# Designing a minibinder against a DinB-like protein

The target is a DinB-like domain-containing protein from a Vulcanimicrobiota bacterium.

Target sequence: MSAARARARRYGLRVVFADLGDWAACELLAEYDARNREIRVNRRVAGSLRGTELRRFVDLAVAHELYHHREAIGEVRRLEKRSEREAAADAFALTVVALQ

Starting binder sequence: QSRFSFLDLLSKAGNGKATKRQRAIARLYEKIMKMLTKLLQKILKKAKRSGLSDEVINKIIEIFQKITIIVILIFSELMNQ

In silico complex, binder last:
């Protein structure tokens, strides 16, 4: 189990693969659902990848959405702009993946 | 939802109707992020071998994250033009 998925599980979040549509057209790479305590990774994107690329995508996606959970529970300060919040989630994901 | 995040820049470029300019920006972004990530790994390896505390190591990671946020915001701005 990757460190990103292990961290998500420690927070009580499920990681599932679901069809979030075609990410190129109007869809998402992944999403965080606070109500259901769930991180959903887009199965279409995952299905287009193999091996190391697939593992990296999943790990980055899970860590990114985990950051939004950390925002939701008050563990990290919610930055003012949406673009800043997304950048912070990406920065967190990069460090999680890089250091494992 | 992350449509213009780092994950969008790392996903397969062929899926989007990206312009030539957008593809060039994405390639530069990927190269810079790879270089920054490798630099962080090297710095932390040296710091751990030098016996720096977990507290100091965590500070290094925090600084790296703040720098990375700034770089991501710059590339996000470039991509939206």
């Amino acid at each position: 189990m990757s460190a990103a998925r292990a961290r998500a599980r420690r927070y009580g979040l499920r990681v599932v693969f679901a069809d979030l549509g075609d990410w190129a057209a109007c869809e998402l790479l992944a999403e965080y659902d606070a109500r259901n305590r769930e991180i959903r990774v887009n199965r279409r994107v995952a299905g287009s990848l193999r091996g190391t690329e697939l593992r990296r995508f999943v790990d980055l996606a899970v860590a990114h959405e985990l950051y939004h959970h950390r925002e939701a529970i008050g563990e990290v300060r919610r930055l003012e702009k949406r673009s800043e919040r997304e950048a912070a989630a990406d920065a967190f994901a990069l460090t999680v993946v890089a250091l494992q | 939802q992350s449509r213009f995040s780092f994950l969008d820049l790392l996903s397969k470029a062929g899926n989007g109707k990206a312009t030539k300019r957008q593809r060039a920006i994405a390639r530069l972004y990927e190269k810079i992020m790879k270089m920054l990530t490798k630099l962080l790994q090297k710095i932390l390896k040296k710091a751990k071998r030098s016996g720096l505390s977990d507290e100091v190591i965590n500070k290094i990671i925090e600084i790296f994250q703040k720098i990375t946020i700034i770089v991501i915001l710059i590339f996000s701005e470039l991509m939206n033009q």

Every structure and outcome described here is a computed prediction, not a measurement.

## Contacts along the target's C-terminal helix

Trial 1, L40R+L73Y, is predicted to be very harmful. In the starting design, binder L40 rests on target L99, and binder L73 lies against target S83, E84 and A87. The variant cannot be placed reliably, so its contacts are unknown. A charged arginine may suit a leucine neighbor poorly, or tyrosine may be too bulky for its site. The starting design remains the current lead.

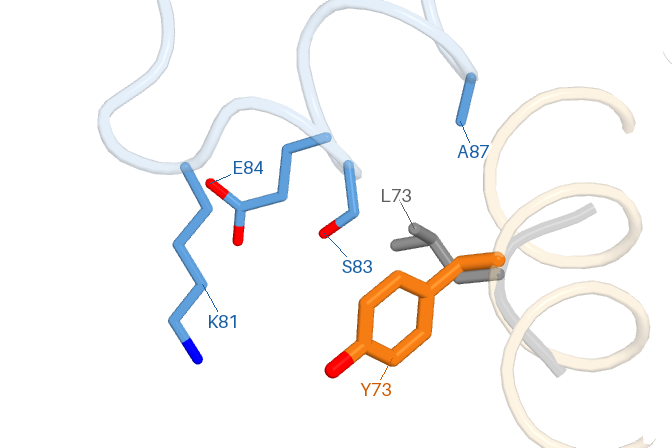
L73Y is overlaid on the earlier pose, with the old side chain gray, the new one orange, and target K81, S83, E84 and A87 blue. Here and below, any dashes link polar atoms that lie close in one sampled model; only those that persist from model to model count as bonds in the text.

Trial 2, S2E+L7I+I69M+I72V, is predicted to diminish binding and is dropped. Binder I7 and M69 reach more of the target, but E2 sits near the like charge of target E86. The shorter V72 loses target A91, and binder L40 loses target L99. Repulsion and thinner packing plausibly outweigh the gains.

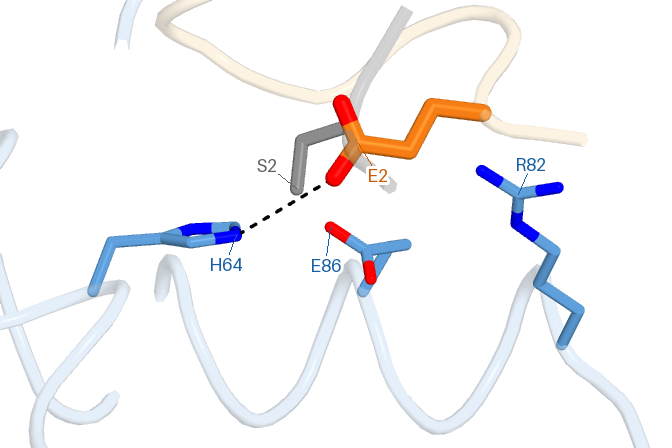
S2E is shown near target H64, R82 and E86, with the old binder overlaid on the new pose.

Trial 3, S2L+R3K+Q41I+I72F, is predicted to bind far more weakly, leaving the current lead unchanged. No dependable pose emerges. Isoleucine cannot reproduce the hydrogen bond from binder Q41 to the backbone of target A98, and phenylalanine may crowd the place where binder I72 meets target A87, D90 and A91. Neither possibility is tested alone.

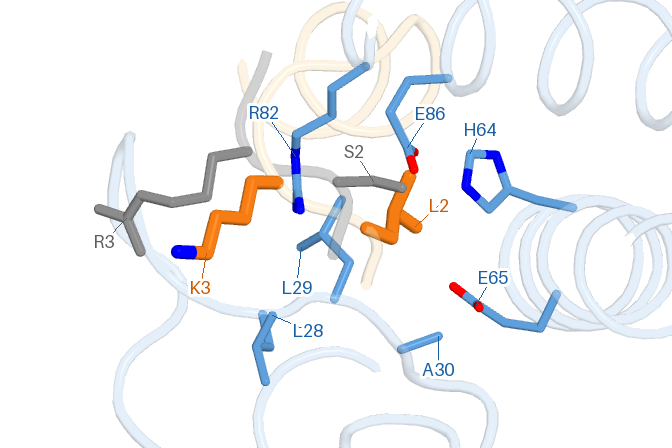
S2L+R3K is shown with target L28, H64, E65 and E86.

Trial 4, L36I+L44V, is predicted to boost binding. Binder position 36 has no lasting target contact in either form, and V44 keeps the leucine's contact with target L99. Between them, binder L40 gains a contact with target T95. The β-branched replacements may subtly adjust how helix 2 sits, though their separate effects are unknown. This variant becomes the current lead.

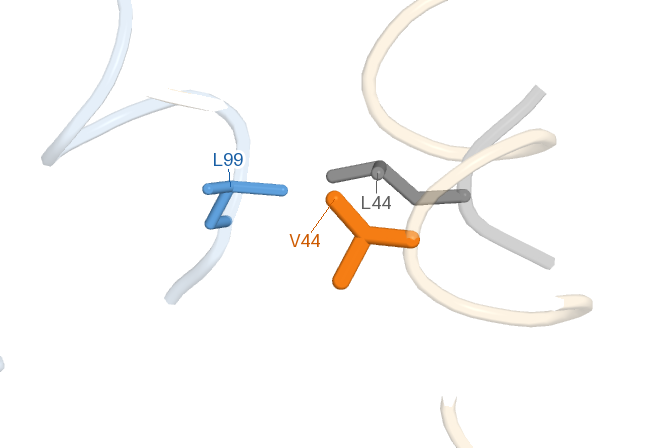
L44V is shown beside target L99.

## The binder's N-terminal region and the helical face

Trial 5, S2P+K12F, is predicted to make no real difference and is not kept. In the current lead, binder S2 hydrogen-bonds to target H64 and E65. Proline lacks the hydroxyl and only grazes target W23, while F12 brushes target A24. The serine's bonds therefore seem dispensable.

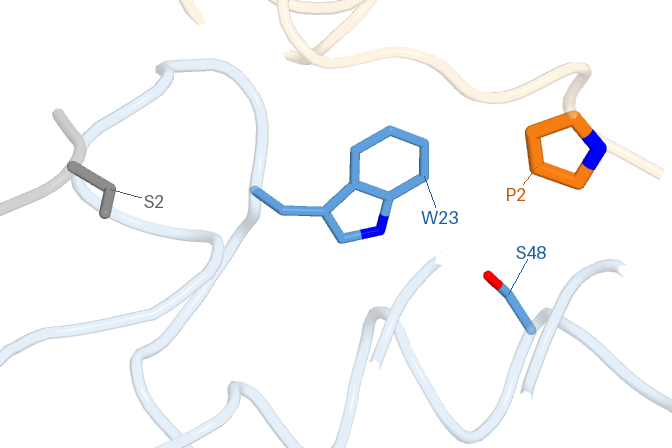
S2P is shown near target W23 and S48, with the old binder overlaid on the new pose.

Trial 6, D8A+S11F+M33I+T68F, is predicted to bind more tightly. On binder helix 1, A8 settles against target L29, which the aspartate hardly reaches, and F11 covers target L29, V45 and L49, where serine has no stable contact. Binder I33 firms up a marginal contact with target L94. F68 keeps the threonine's contact with target A91 and extends to target L94 and T95. Binder I61 also gains target T95, and binder Q65 gains target A91.

Burying more nonpolar surface is the likely benefit, but no single mutation can take the credit. All four are carried into the current lead.

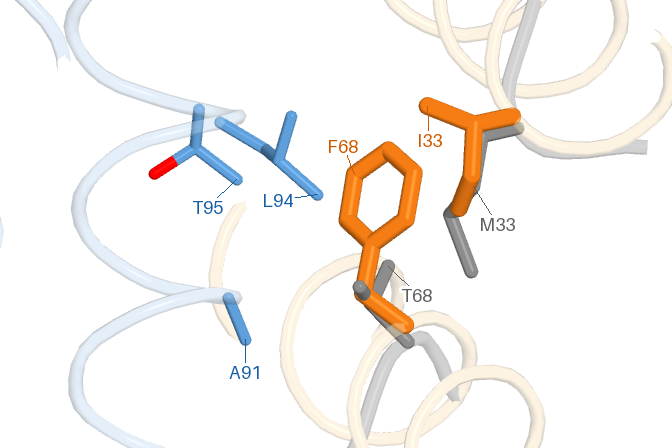
T68F+M33I is shown with target A91, L94 and T95.

Trial 7, S5N+K12F, is predicted to be harmless but no help, so the current lead stands. Binder position 5 skims target D90 in both forms, and asparagine also approaches target H64. Binder position 12 trades a faint contact with target A25 for one with target L29. An aromatic ring probably adds little unless it is buried.

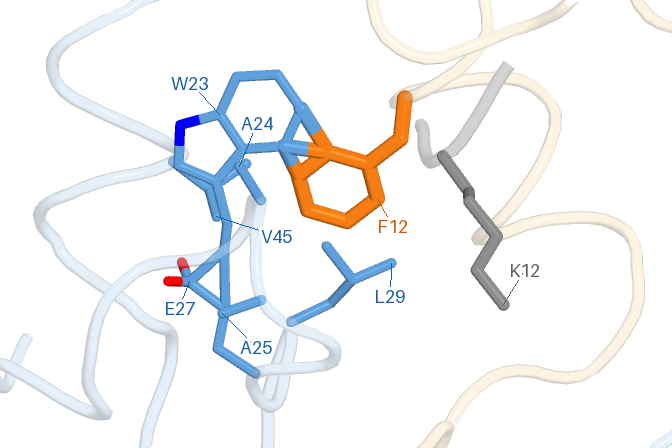
K12F is shown with target W23, A24, A25 and L29.

Trial 8, R3K+L39G, leaves predicted binding about the same and is set aside. Binder position 3 keeps its positive charge while moving from target E27 to L28, and binder K17 picks up target A24. Glycine usually destabilizes helices, but no cost is apparent at binder position 39, which stays off the target in both designs.

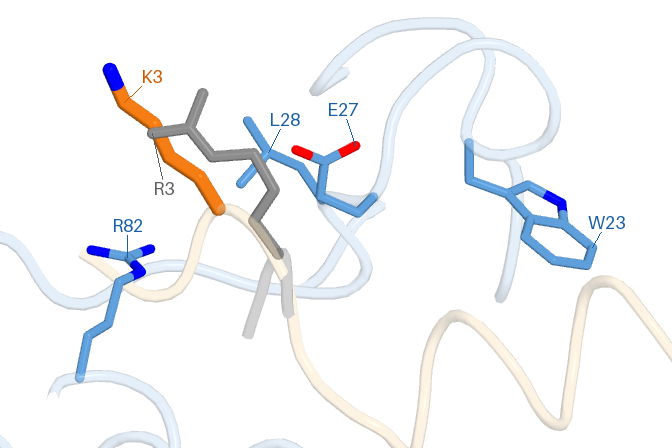
R3K is shown with target W23, E27, L28 and R82.

Trial 9, R3N+F6K+A8W+I69L, is predicted to be neutral and is not adopted. The binder shifts: W8 meets target L49 and F57 instead of L29, N3 lets go of target E27, and L69 retains target A87 and A88 but loses A91. Binder position 6 stays unengaged. Binder K12 gains a salt bridge to target E53, while binder Q65 reaches target F92 but loses its hydrogen bond to target T95. Binder L40 and L73 also shed contacts, so gains and losses may cancel.

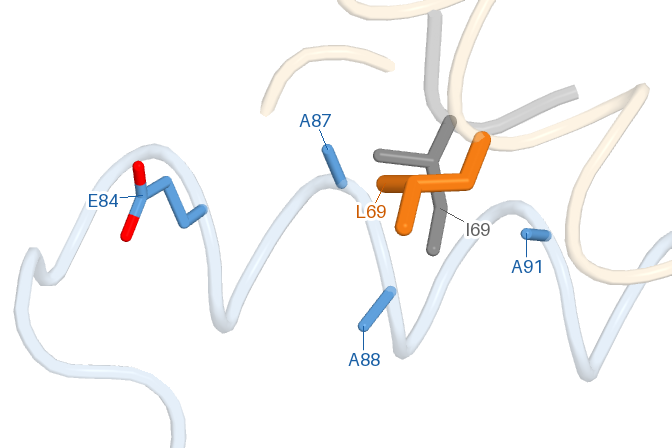
I69L is shown with target E84, A87, A88 and A91.

Trial 10, S2P+R3K, is predicted to neither boost nor diminish binding, and the current lead stays. The packing of binder S2 against target H64, and of binder R3 against target E27, gives way to glancing contacts, while binder L7 gains target L60. The exact placement of this loop appears to matter little.

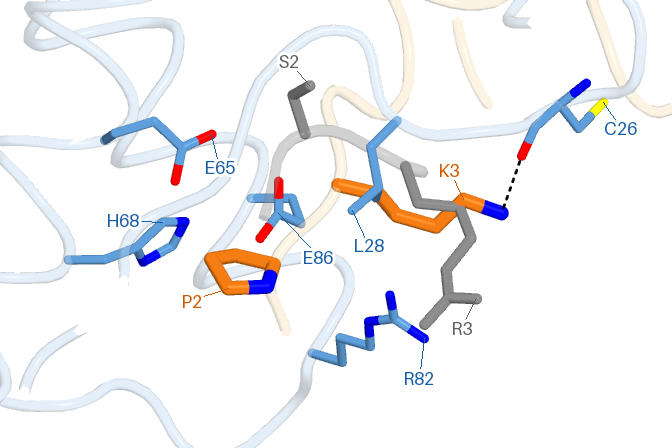
S2P+R3K is shown near target L28, H68, R82 and E86, with the old binder overlaid on the new pose.

## The nonpolar patches and their rims

Trial 11, Q1H+F11E+N15F+L40Y, yields no clear change in predicted binding and is not kept. Binder H1 stays peripheral, and F15 finds no partner. E11 gives up the phenylalanine's contacts with target L29, V45 and L49. Meanwhile Y40 keeps target T95 and L99, adds A98, and hydrogen-bonds to the T95 backbone, although binder T37 and I61 lose contacts nearby. Either the tyrosine compensates, or F11 matters less than its contacts suggest.

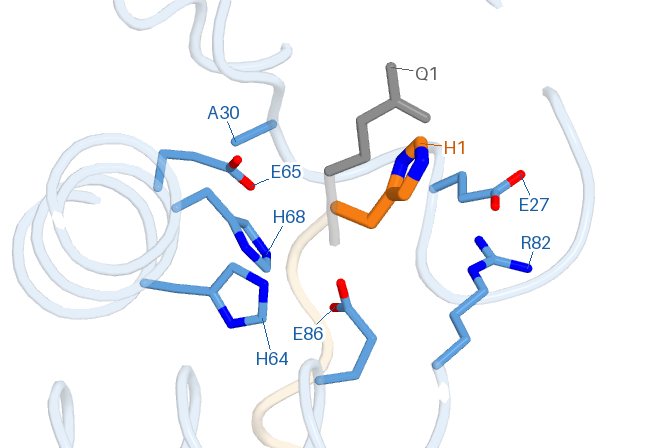
Q1H is shown with target E27, A30, H64 and E86.

Trial 12, Q1G+S2P+N58Q+F68T, is predicted to bind about as tightly as the current lead, which is retained. Binder G1 and P2 touch the target only lightly, and position 58 remains out of contact. Restoring T68 preserves the contact with target A91 but gives up target L94 and T95. Binder I61 also loses target T95, while binder I72 gains target A91. The ring at position 68 thus seems nonessential in this setting.

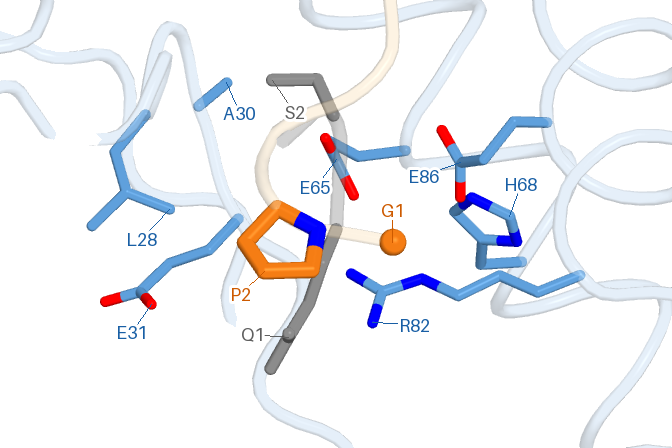
Q1G+S2P is shown with target L28, A30, E31 and E86.

Trial 13, F4Y+K12F, is predicted to be harmless, with no gain to carry forward. Binder F4 only grazes target E86, whereas Y4 leans on target C26. F12 has no consistent partner. Binder L7 adds packing with target L60 and a backbone hydrogen bond to target D90. These contacts do not explain the unchanged outcome.

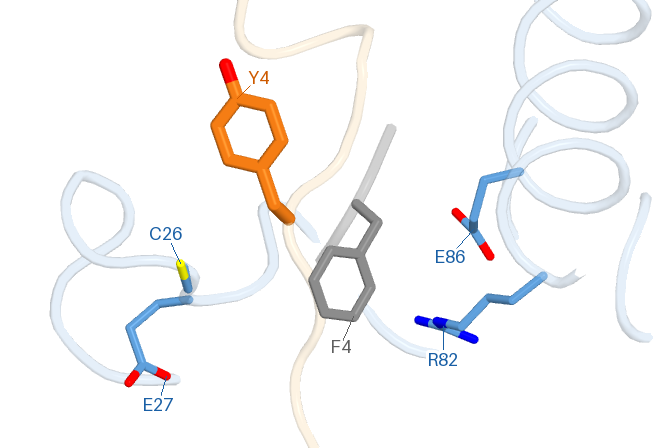
F4Y is shown with target C26, E27, R82 and E86.

Trial 14, Q1G+S2P+I63E+F68T, has little predicted effect, and the current lead holds. Binder G1 and P2 are largely free of the target, and E63 puts its charge outside the interface. T68 again loses target L94 and T95, with the same adjustments at binder I61 and I72, while binder N15 gains target W23. This supports the inference that F68 alone does not account for trial 6.

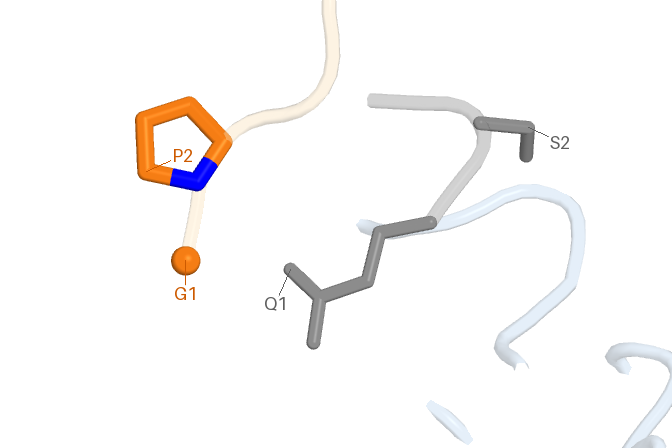
Q1G+S2P is shown with the old binder overlaid on the new pose and no target residue near enough to draw.

Trial 15, F4I+L7F+K12L+I33V, is predicted to leave binding much as it is and is not retained. Binder I4 meets target E27, which L12 merely brushes. Binder position 7 exchanges target L29 for L60, D90 and L94, and the smaller V33 still reaches target L94. One nonpolar arrangement appears to substitute for another.

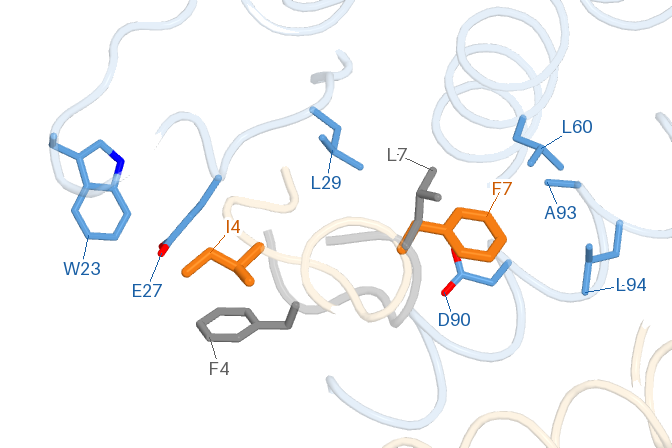
F4I+L7F is shown with target E27, L29, L60, D90 and L94.

Trial 16, R3Y+S5Y+L7W+Q41I, is predicted to be neither helpful nor harmful and is not adopted. Binder position 3 moves from target E27 to E86, Y5 meets target C26, and W7 keeps target L29 while adding F57 and L60. I41 still lies against target A98 without the glutamine's hydrogen bond. Q41I alone is therefore an unlikely cause of the outcome in trial 3, which makes I72F more suspect.

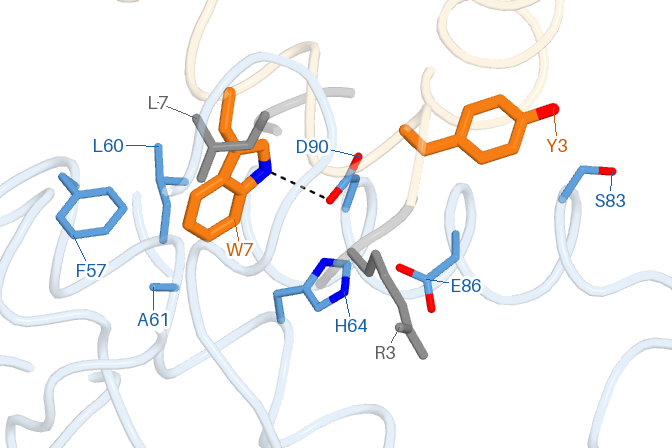
R3Y+L7W is shown near target F57, L60 and E86, with the old binder overlaid on the new pose.

## The interface as a whole

The best design comes from trial 6 and carries D8A+S11F+M33I+L36I+L44V+T68F. It is predicted to bind far more tightly than the start, with a confidently modelled interface.

Final binder sequence: QSRFSFLALLFKAGNGKATKRQRAIARLYEKIIKMITKLLQKIVKKAKRSGLSDEVINKIIEIFQKIFIIVILIFSELMNQ

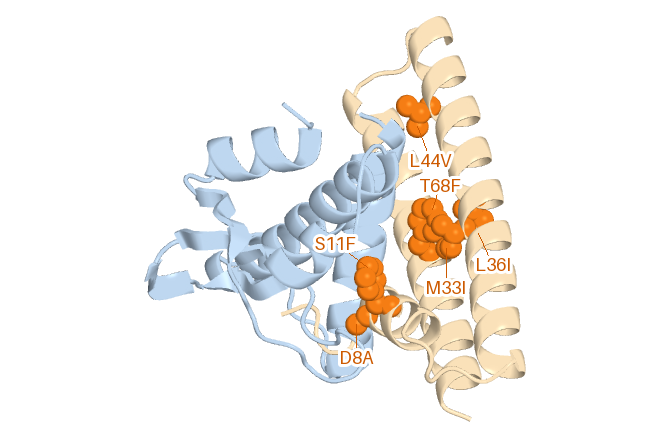
The final complex is shown with the target pale blue, the binder pale orange, and side chains that differ from the start as orange spheres.

The predictions favor a mostly nonpolar face along the target helix from S83 to L99. Binder I33, T37, L40, V44 and I61 cover its far end, while F68, I69, I72 and L73 follow its alanine-rich stretch. Binder Q41 and Q65 add hydrogen bonds that appear replaceable. Position 33 accepts valine, 40 tyrosine, 68 threonine and 69 leucine.

They also favor nonpolar residues at binder positions 7, 8 and 11, facing target L29, V45 and L49, although F11 is not shown to be essential. Extra aromatic rings around the rim bring no predicted gain.

The mutations to avoid are inferred only from combinations: arginine at binder position 40, tyrosine at 73, valine or phenylalanine at 72, and an acidic residue at 2 beside target E86. The safest choice in these predictions is to keep L40, I72 and L73 as medium-sized aliphatic side chains.